Client: This site on a DUF4431 domain-containing protein from Morganella morganii mixes exposed valines with charges of both signs: glutamates on a short helix, lysine and arginine on a strand. How does a nanobody cover the greasy parts while satisfying the charges?

The target is: MTLTGTLKRVVFPGPPNYESVEEGDEPEPYWVLFTKAPLTCIKDSPDWGSNDQFQLIVRGDFYSKNQHYLNQQVSVTGEMFYAETGHHHTPVLIDVTAIKGVKVISPSDNH

The starting nanobody is: EVQLVESGGGLVQPGGSLRLSCTASGMLDRIIITGWYRQAPGNQRELAATISSKGKTKYADSVKGRFTISRDKNTVYLQMNSLKPEDTAVYYCHLIDKQPTGILFEYWGQGTQVTVSS

Here is the predicted structure of the unmutated complex.
């Protein structure tokens, strides 16, 4: 499945309590895709179809290779699934297989 | 939009001192954690020191007693005393900002080089 949105690095509370970074829990940064509108057609579980934030599950050197996509409009391809562990900080996640930039056509091209 | 600008790095002899500063600018709401990470060549970036909005500090074991972190509004400072060659690294300013929605964003500086050699 392919989703388009703004890619952001978001911090979530991690161990030991998974409750508050301010109170001493470890910050857990993950990349999250923010879509323009909630998805309403997530297969096999319509009760979560109103999500507009999707934590990315990535492998290897994905973060180091793709830093230039942060704060950009991107297209992310992968397998969507429901949160299963405490490290899953959005109700629905995307297990990423591909990412590419989406260029916004400039509104001011005179002459 | 958010910019973190580090200063205070440089070359110093073993046993010397440096004071790093980092000023955050741009559209920030509430900085809940800020501090310094460091990366030596060939190593992973590691925590050196952080301070929370409530004044709680956290230090790497290797710098305890030698480094002191402090904060004044959008500026964080790292006083580094009794510097050793092993402290040689690029030091990166870091902060976590809490949006009114409750979403946390992190930001990194470009880094400032600290070199400790005789």
């Amino acid at each position: 499945m392919t989703l388009t949105g703004t890619l952001k690095r978001v911090v979530f509370p991690g161990p030991p309590n998974y409750e508050s970074v301010e109170e001493g829990d470890e910050p857990e940064p993950y990349w999250v895709l923010f879509t323009k509108a909630p998805l309403t057609c997530i297969k096999d579980s319509p009760d979560w179809g109103s999500n507009d934030q999707f934590q990315l599950i990535v492998r290897g050197d994905f973060y180091s290779k793709n830093q230039h996509y942060l704060n950009q409009q991107v297209s992310v391809t992968g397998e969507m699934f429901y949160a299963e562990t405490g490290h899953h900080h959005t109700p629905v996640l995307i297990d990423v297989t591909a990412i590419k930039g989406v260029k916004v056509i400039s509104p001011s091209d005179n002459h | 939009e958010v910019q973190l600008v580090e200063s205070g790095g440089g070359l110093v002899q073993p046993g010397g001192s440096l004071r790093l500063s980092c000023t955050a600018s741009g559209m920030l709401d509430r900085i809940i954690i800020t501090g310094w990470y460091r990366q030596a060549p060939g190593n992973q970036r590691e925590l050196a020191a952080t301070i929370s909005s409530k004044g709680k500090t956290k230090y790497a074991d290797s710098v305890k007693g030698r480094f002191t972190i402090s904060r004044d509004k959008n500026t964080v400072y790292l006083q580094m005393n009794s510097l050793k060659p092993e402290d040689t690294a690029v030091y990166y300013c870091h902060l976590i900002d809490k949006q009114p929605t409750g979403i946390l964003f992190e930001y990194w500086g470009q880094g400032t080089q600290v070199t400790v050699s005789s």

Consultant: At the start, its CDR3 lies along that strand, where binder L104 forms a backbone hydrogen bond with target V11 and binder E106 pairs with target R9. CDR1 and CDR2 meet the target helix at V21, E22 and E23. Numbering is sequential along each chain, with no antibody scheme. All structures and binding effects here are computed rather than measured.

Client: Imagine a candidate that differs from this parent sequence only by I32->L. How does its affinity compare?

Consultant: It is predicted to be lower. In CDR1, I32 rests against target V21 and E22, whereas with leucine the binder has no reliable placement. The two are equal in size, so the position of the branch probably matters. I32 stays.

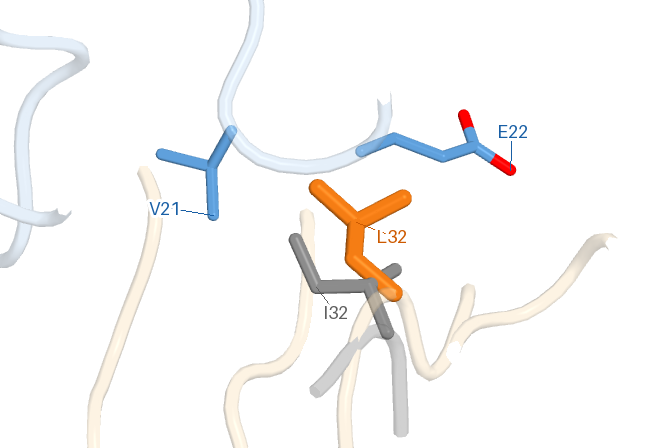
I32->L beside target V21 and E22, with the old side chain gray, the new one orange and target residues blue. These views use one predicted model apiece and draw its polar contacts as dashes; a bond that most other predictions lack is treated as absent in the text.

Client: If I33->L is the only difference, does binding remain the same?

Consultant: No, it is predicted to increase. Either side chain at this CDR1 position touches target V21. Elsewhere, binder K56 gains a hydrogen bond to the backbone of target E23, and binder L104 loses contact with target V21, suggesting that leucine lets the helix settle differently. I33->L joins the parent sequence.

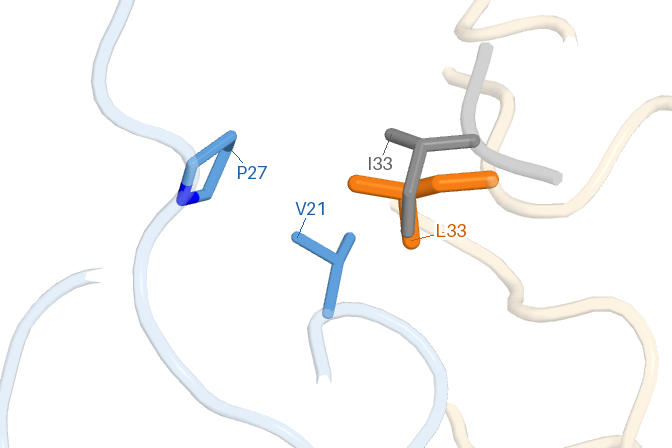
I33->L with target V21 and P27.

Client: In your view, is L104->Y a gain or a loss?

Consultant: Seemingly a large loss in predicted binding. In CDR3, L104 both leans on target V11 and bonds to its backbone. The tyrosine candidate finds no convincing pose, perhaps because a rigid ring with a polar tip suits this aliphatic patch poorly. Leucine stays.

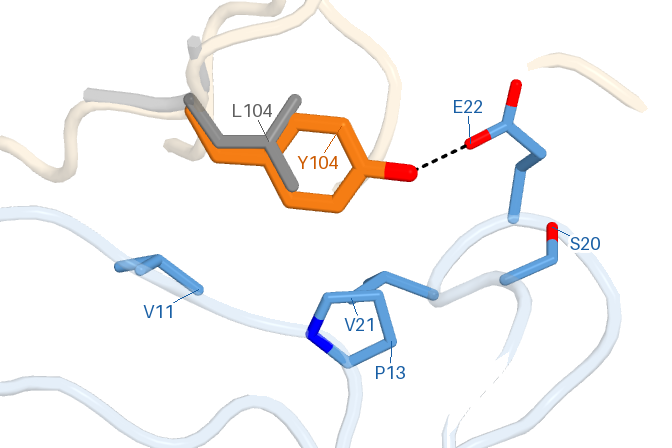
L104->Y among target V11, P13, S20, V21 and E22.

Client: Would L104->V be a gain or a loss?

Consultant: A large predicted loss. Leucine's hold on target V11 gives way to an uncertain pose. Valine is still hydrophobic, but it is shorter and branches next to the backbone, so it may not reach the same surface. The parent sequence is unchanged.

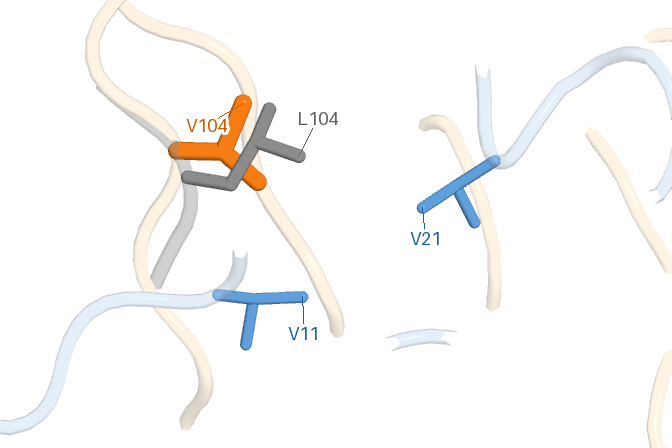
L104->V with target V11 and V21.

Client: Picture the parent sequence with only K56->R. How does affinity compare?

Consultant: Predicted affinity is comparable. In CDR2, arginine keeps lysine's hydrogen bond to the backbone of target E23, though not its packing against that residue. Either can donate to a carbonyl, which may explain the tie. The mutation is not adopted.

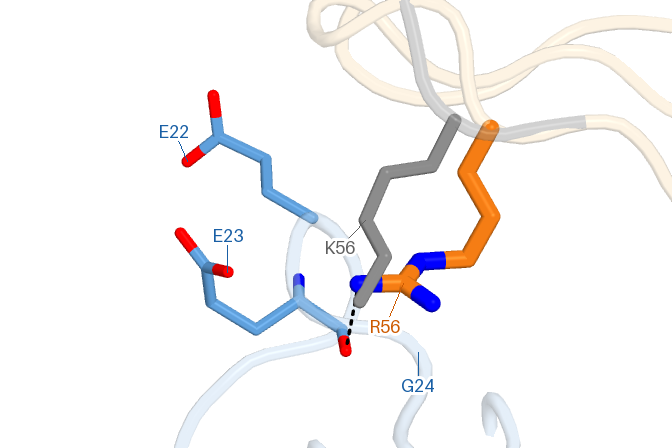
K56->R near target E22, E23 and G24.

Client: With I96->T alone, does binding stay the same?

Consultant: No, it is expected to fall sharply. I96 in CDR3 sits against target V11 and P27, and with threonine no dependable pose emerges. A hydroxyl in this nonpolar spot plausibly gives up water without finding a partner. I96 is retained.

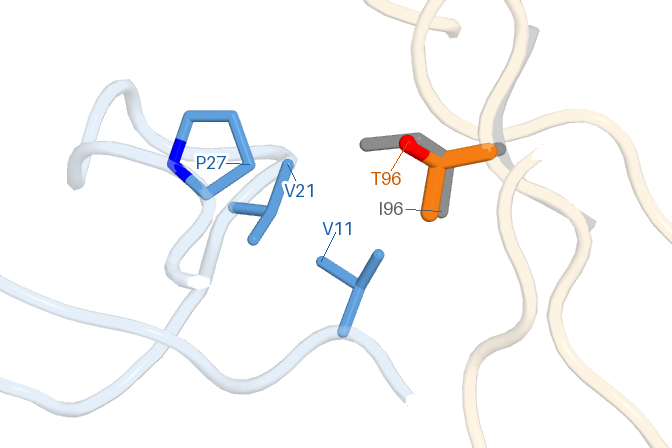
I96->T with target V11, V21 and P27.

Client: Do you read K56->N as a gain or a loss?

Consultant: Seemingly neither; the prediction is a wash. The shorter asparagine loses lysine's contacts with target E23, while binder K58 gains a salt bridge to target E26 and binder L104 regains target V21. These may compensate, or the bond from position 56 may matter little. The parent sequence keeps lysine.

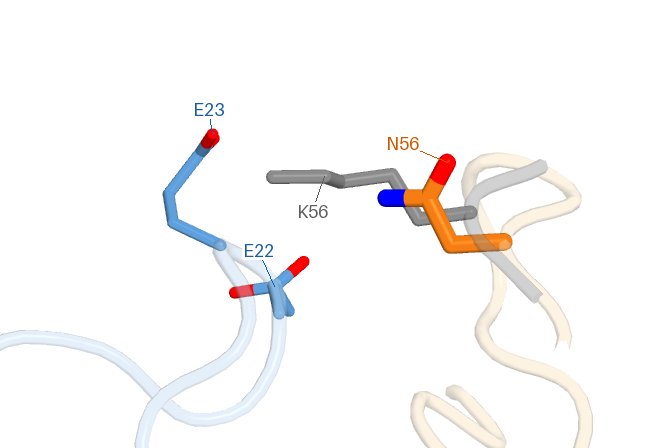
K56->N beside target E22 and E23.

Client: Would L104->I help or hurt binding?

Consultant: It is predicted to hurt greatly. Where leucine packs and bonds with target V11, the isomer yields no trustworthy arrangement. Together with the valine result, this suggests that branching next to the backbone fits badly here, even at equal volume. L104 remains.

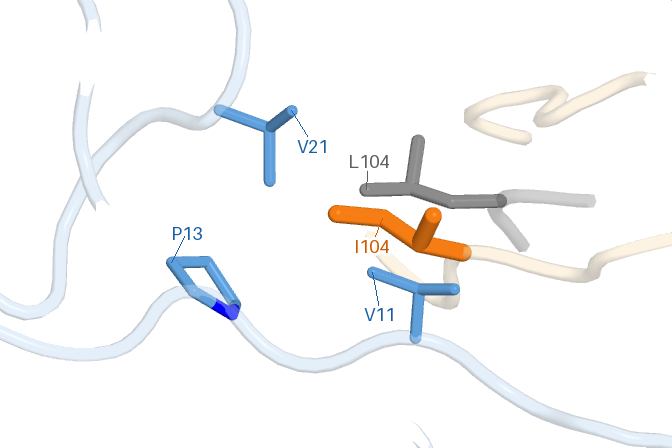
L104->I with target V11, P13 and V21.

Client: Imagine R30->K/S52->N/K54->T/L104->F. How does its affinity compare with the parent sequence?

Consultant: It is modelled as far lower. In the parent sequence, R30 in CDR1 and K54 in CDR2 form salt bridges with target E22 and E23 respectively, binder S52 bonds to the backbone of target E22, and L104 holds target V11. The candidate cannot be placed with confidence. Losing a positive charge or adding a ring could each cost, but the mutations cannot be separated, and none is kept.

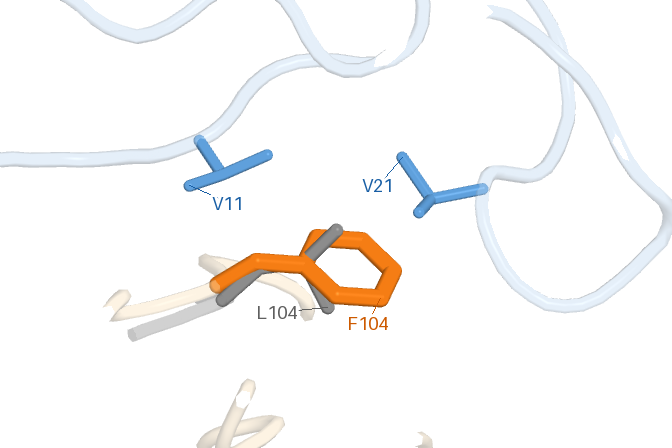
L104->F, one of this candidate's mutations, with target V11 and V21.

Client: If E106->D is the only change, is binding the same?

Consultant: No, predicted binding increases. This CDR3 position keeps its salt bridge with target R9 and its contact with target V11, while binder L33 now also reaches target P27. Aspartate offers the same charge on a shorter, less flexible arm, which may allow a snugger fit. E106->D enters the parent sequence.

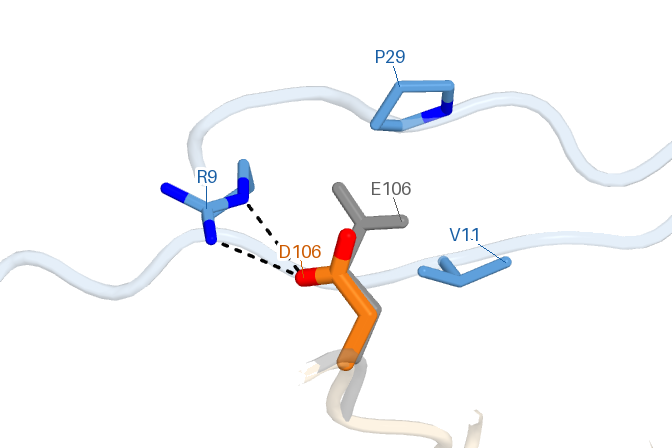
E106->D with target R9, V11 and P29.

Client: On this new background, do you judge L104->Y a gain or a loss?

Consultant: Seemingly a large loss, by the prediction. Tyrosine preserves the backbone bond and packing with target V11, and adds target P13 and V21. Those contacts do not explain the drop, and they show that touching more residues need not mean a better design. Leucine stays.

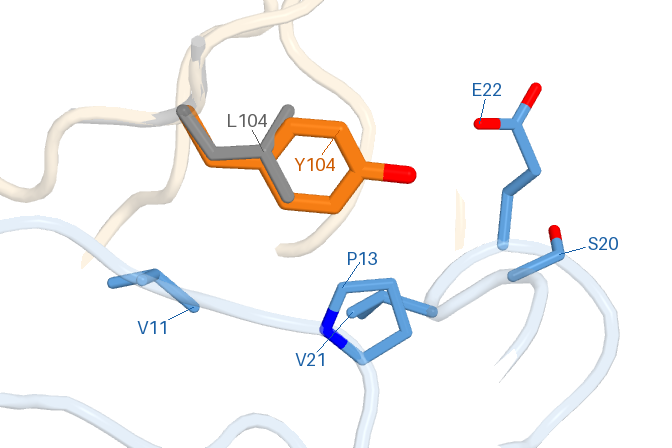
L104->Y alongside target V11, P13, S20, V21 and E22.

Client: Would S52->N/K54->R/I96->F/D106->E be a gain or a loss?

Consultant: A large computed loss. Binder N52 lies more fully against target E22, while R54 keeps the salt bridge to target E23 but leaves E22. Binder F96 adds target V21 to its contacts, and E106 keeps target R9 but leaves V11. Meanwhile CDR1 loosens: R30 loses target E22, and I32 and L33 lose target V21. The phenyl ring may be displacing them, though the candidate also undoes the favorable aspartate, so the blame is unresolved. It is set aside.

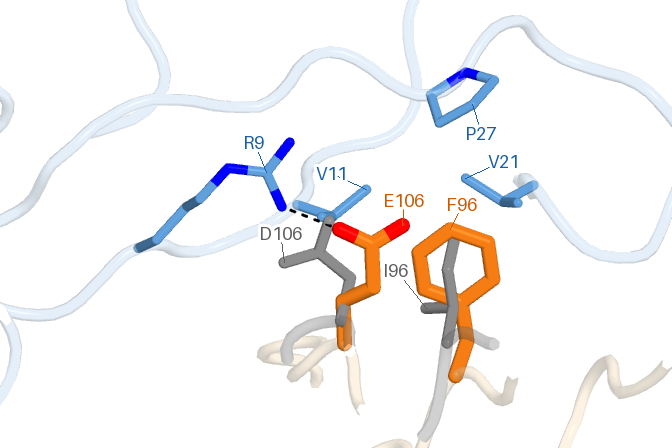
I96->F/D106->E with target R9, V11, V21 and P27.

Client: Suppose the current parent sequence carries just K56->R. How does affinity compare?

Consultant: It is roughly unchanged in the prediction. Both side chains donate a hydrogen bond to the backbone of target E23, so they again look interchangeable. The parent sequence stands.

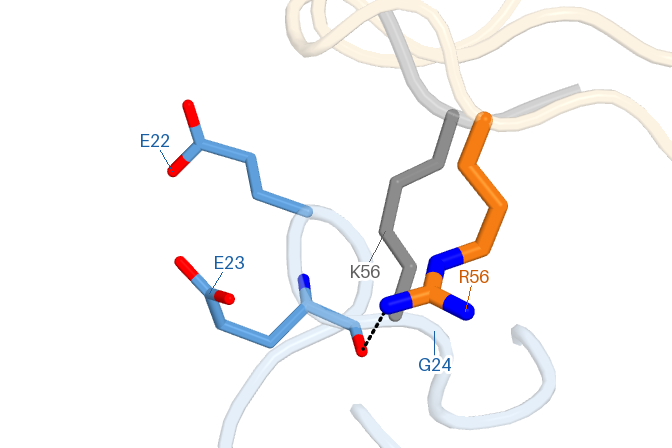
K56->R with target E22, E23 and G24.

Client: If the differences are R30->M/S53->D/L104->Y/F105->Q, does binding hold steady?

Consultant: No, it is predicted to decrease greatly. Uncharged M30 loses the salt bridge to target E22, and D53 in CDR2, like the serine it replaces, only grazes that glutamate. In CDR3, Q105 just brushes target K8 and R9, where phenylalanine lies against K8 and V10. Binder Y104 keeps target V11 and adds P13, V21 and a hydrogen bond to E22. Binder K58 gains target E26, and L33 loses target P27. Tyrosine alone already gives a large predicted loss, so the cost of the others is unknown. None carries forward.

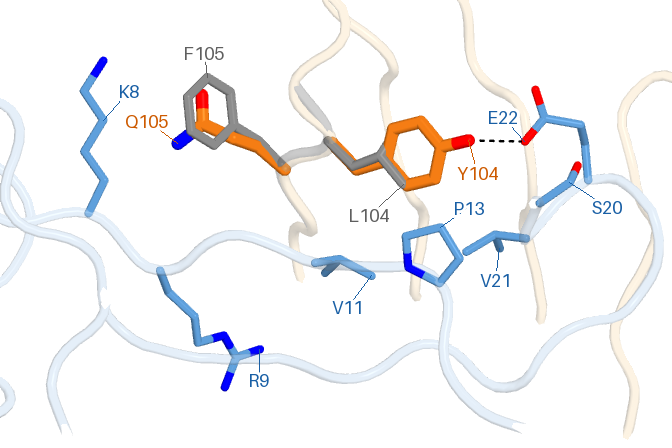
L104->Y/F105->Q with target residues including K8, R9, V11, P13, V21 and E22.

Client: What is your view of L33->T/K98->Y/L104->F/D106->Y, gain or loss?

Consultant: Seemingly a heavy loss in modelled binding. The parent sequence has L33 on target V21 and P27, K98 skimming target E22, L104 on target V11 and D106 paired with target R9. The candidate has no credible pose to compare. Removing both nonpolar packing and a charge pair is a plausible cause, but no mutation is isolated. All are dropped.

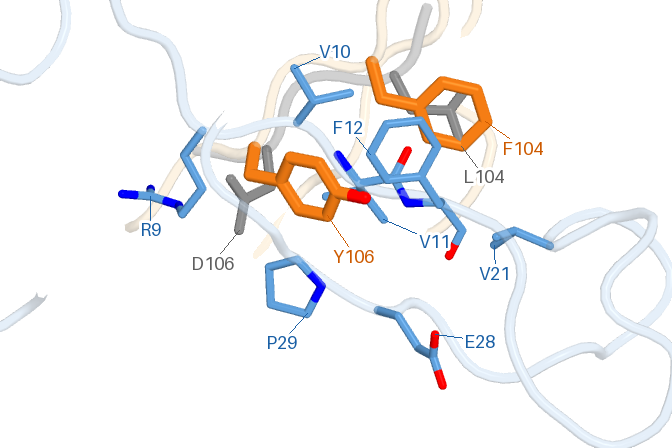
L104->F/D106->Y laid onto the parent sequence's pose, near target residues including R9, V10, V11 and V21.

Client: Would T34->S/K56->R/K98->Q/I103->L be a gain or a loss?

Consultant: A predicted gain. Binder position 34 in CDR1 has no lasting target contact either way, and R56 keeps the bond to the backbone of target E23. In CDR3, Q98 gives up a faint touch on target E22, and L103 stays on target F34 while leaving V10. The contacts offer no clear explanation. K56->R alone is neutral, which points to the other mutations or their combination. All four join the parent sequence.

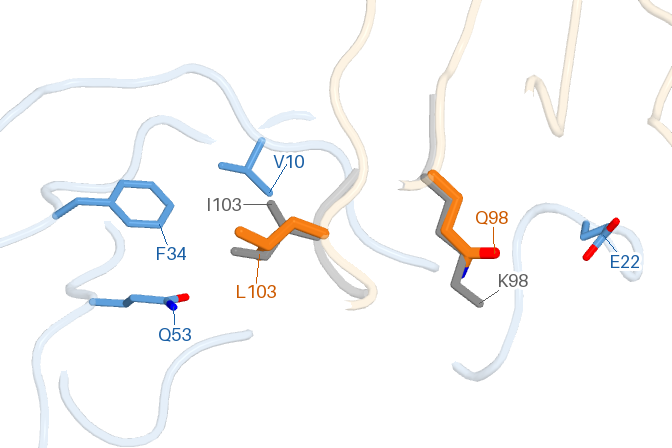
K98->Q/I103->L with target V10, E22, F34 and Q53.

Client: Imagine adding only D29->Y. How does affinity compare?

Consultant: Expected affinity is about the same. Neither residue at this CDR1 position steadily touches the target, which probably explains why trading a charge for a ring matters so little. D29 stays.

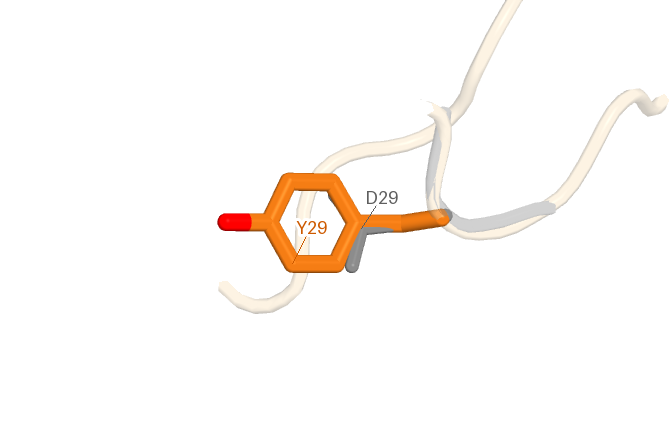
D29->Y, with no target residue close enough to draw.

Client: If T101->S is the sole difference, does binding remain the same?

Consultant: Yes, about the same, as predicted. This CDR3 position makes no persistent target contact before or after, so threonine's extra methyl appears dispensable. The mutation is not taken up.

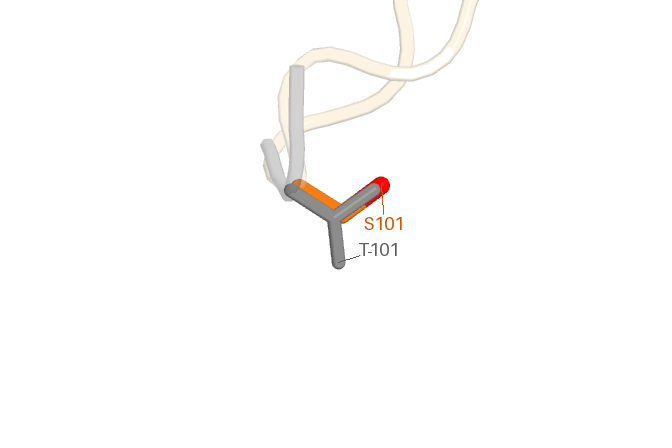
T101->S, with no target residue near enough to show.

Client: Which design comes out best overall?

Consultant: The one carrying I33->L/T34->S/K56->R/K98->Q/I103->L/E106->D. Its predicted binding is far better than that of the starting nanobody, and its interface is modelled with confidence.

Its sequence is: EVQLVESGGGLVQPGGSLRLSCTASGMLDRIILSGWYRQAPGNQRELAATISSKGRTKYADSVKGRFTISRDKNTVYLQMNSLKPEDTAVYYCHLIDQQPTGLLFDYWGQGTQVTVSS

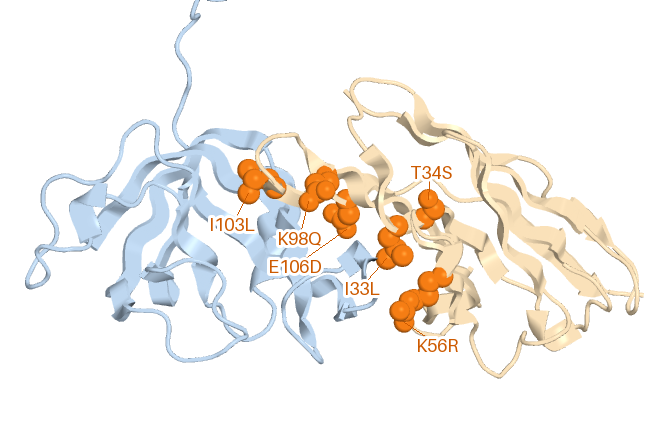
The whole final complex, with the target pale blue, the binder pale orange and side chains that differ from the start as orange spheres.

Client: What does this target want from a binder?

Consultant: The predictions favor a closely shaped, nonpolar CDR3 along the target strand. Binder L104 supplies the backbone bond to target V11, I96 covers target V11 and P27, L103 meets target F34, and F105 lies on target K8 and V10. Opposite target R9, they favor aspartate over glutamate at binder position 106.

At the helix, they favor binder I32 and L33 over target V21. Around these, binder R30, K54 and K58 pair with target E22, E23 and E26, although no candidate isolates those salt bridges. Binder positions 29, 56 and 101 tolerate the replacements tried.

The predictions argue against valine, isoleucine or tyrosine at binder position 104, threonine at 96 and leucine at 32. Phenylalanine at 96 or 104 is suspect, but appears only alongside other mutations. Against this target's valines, they favor a particular side-chain shape at each position, down to the choice between leucine and isoleucine.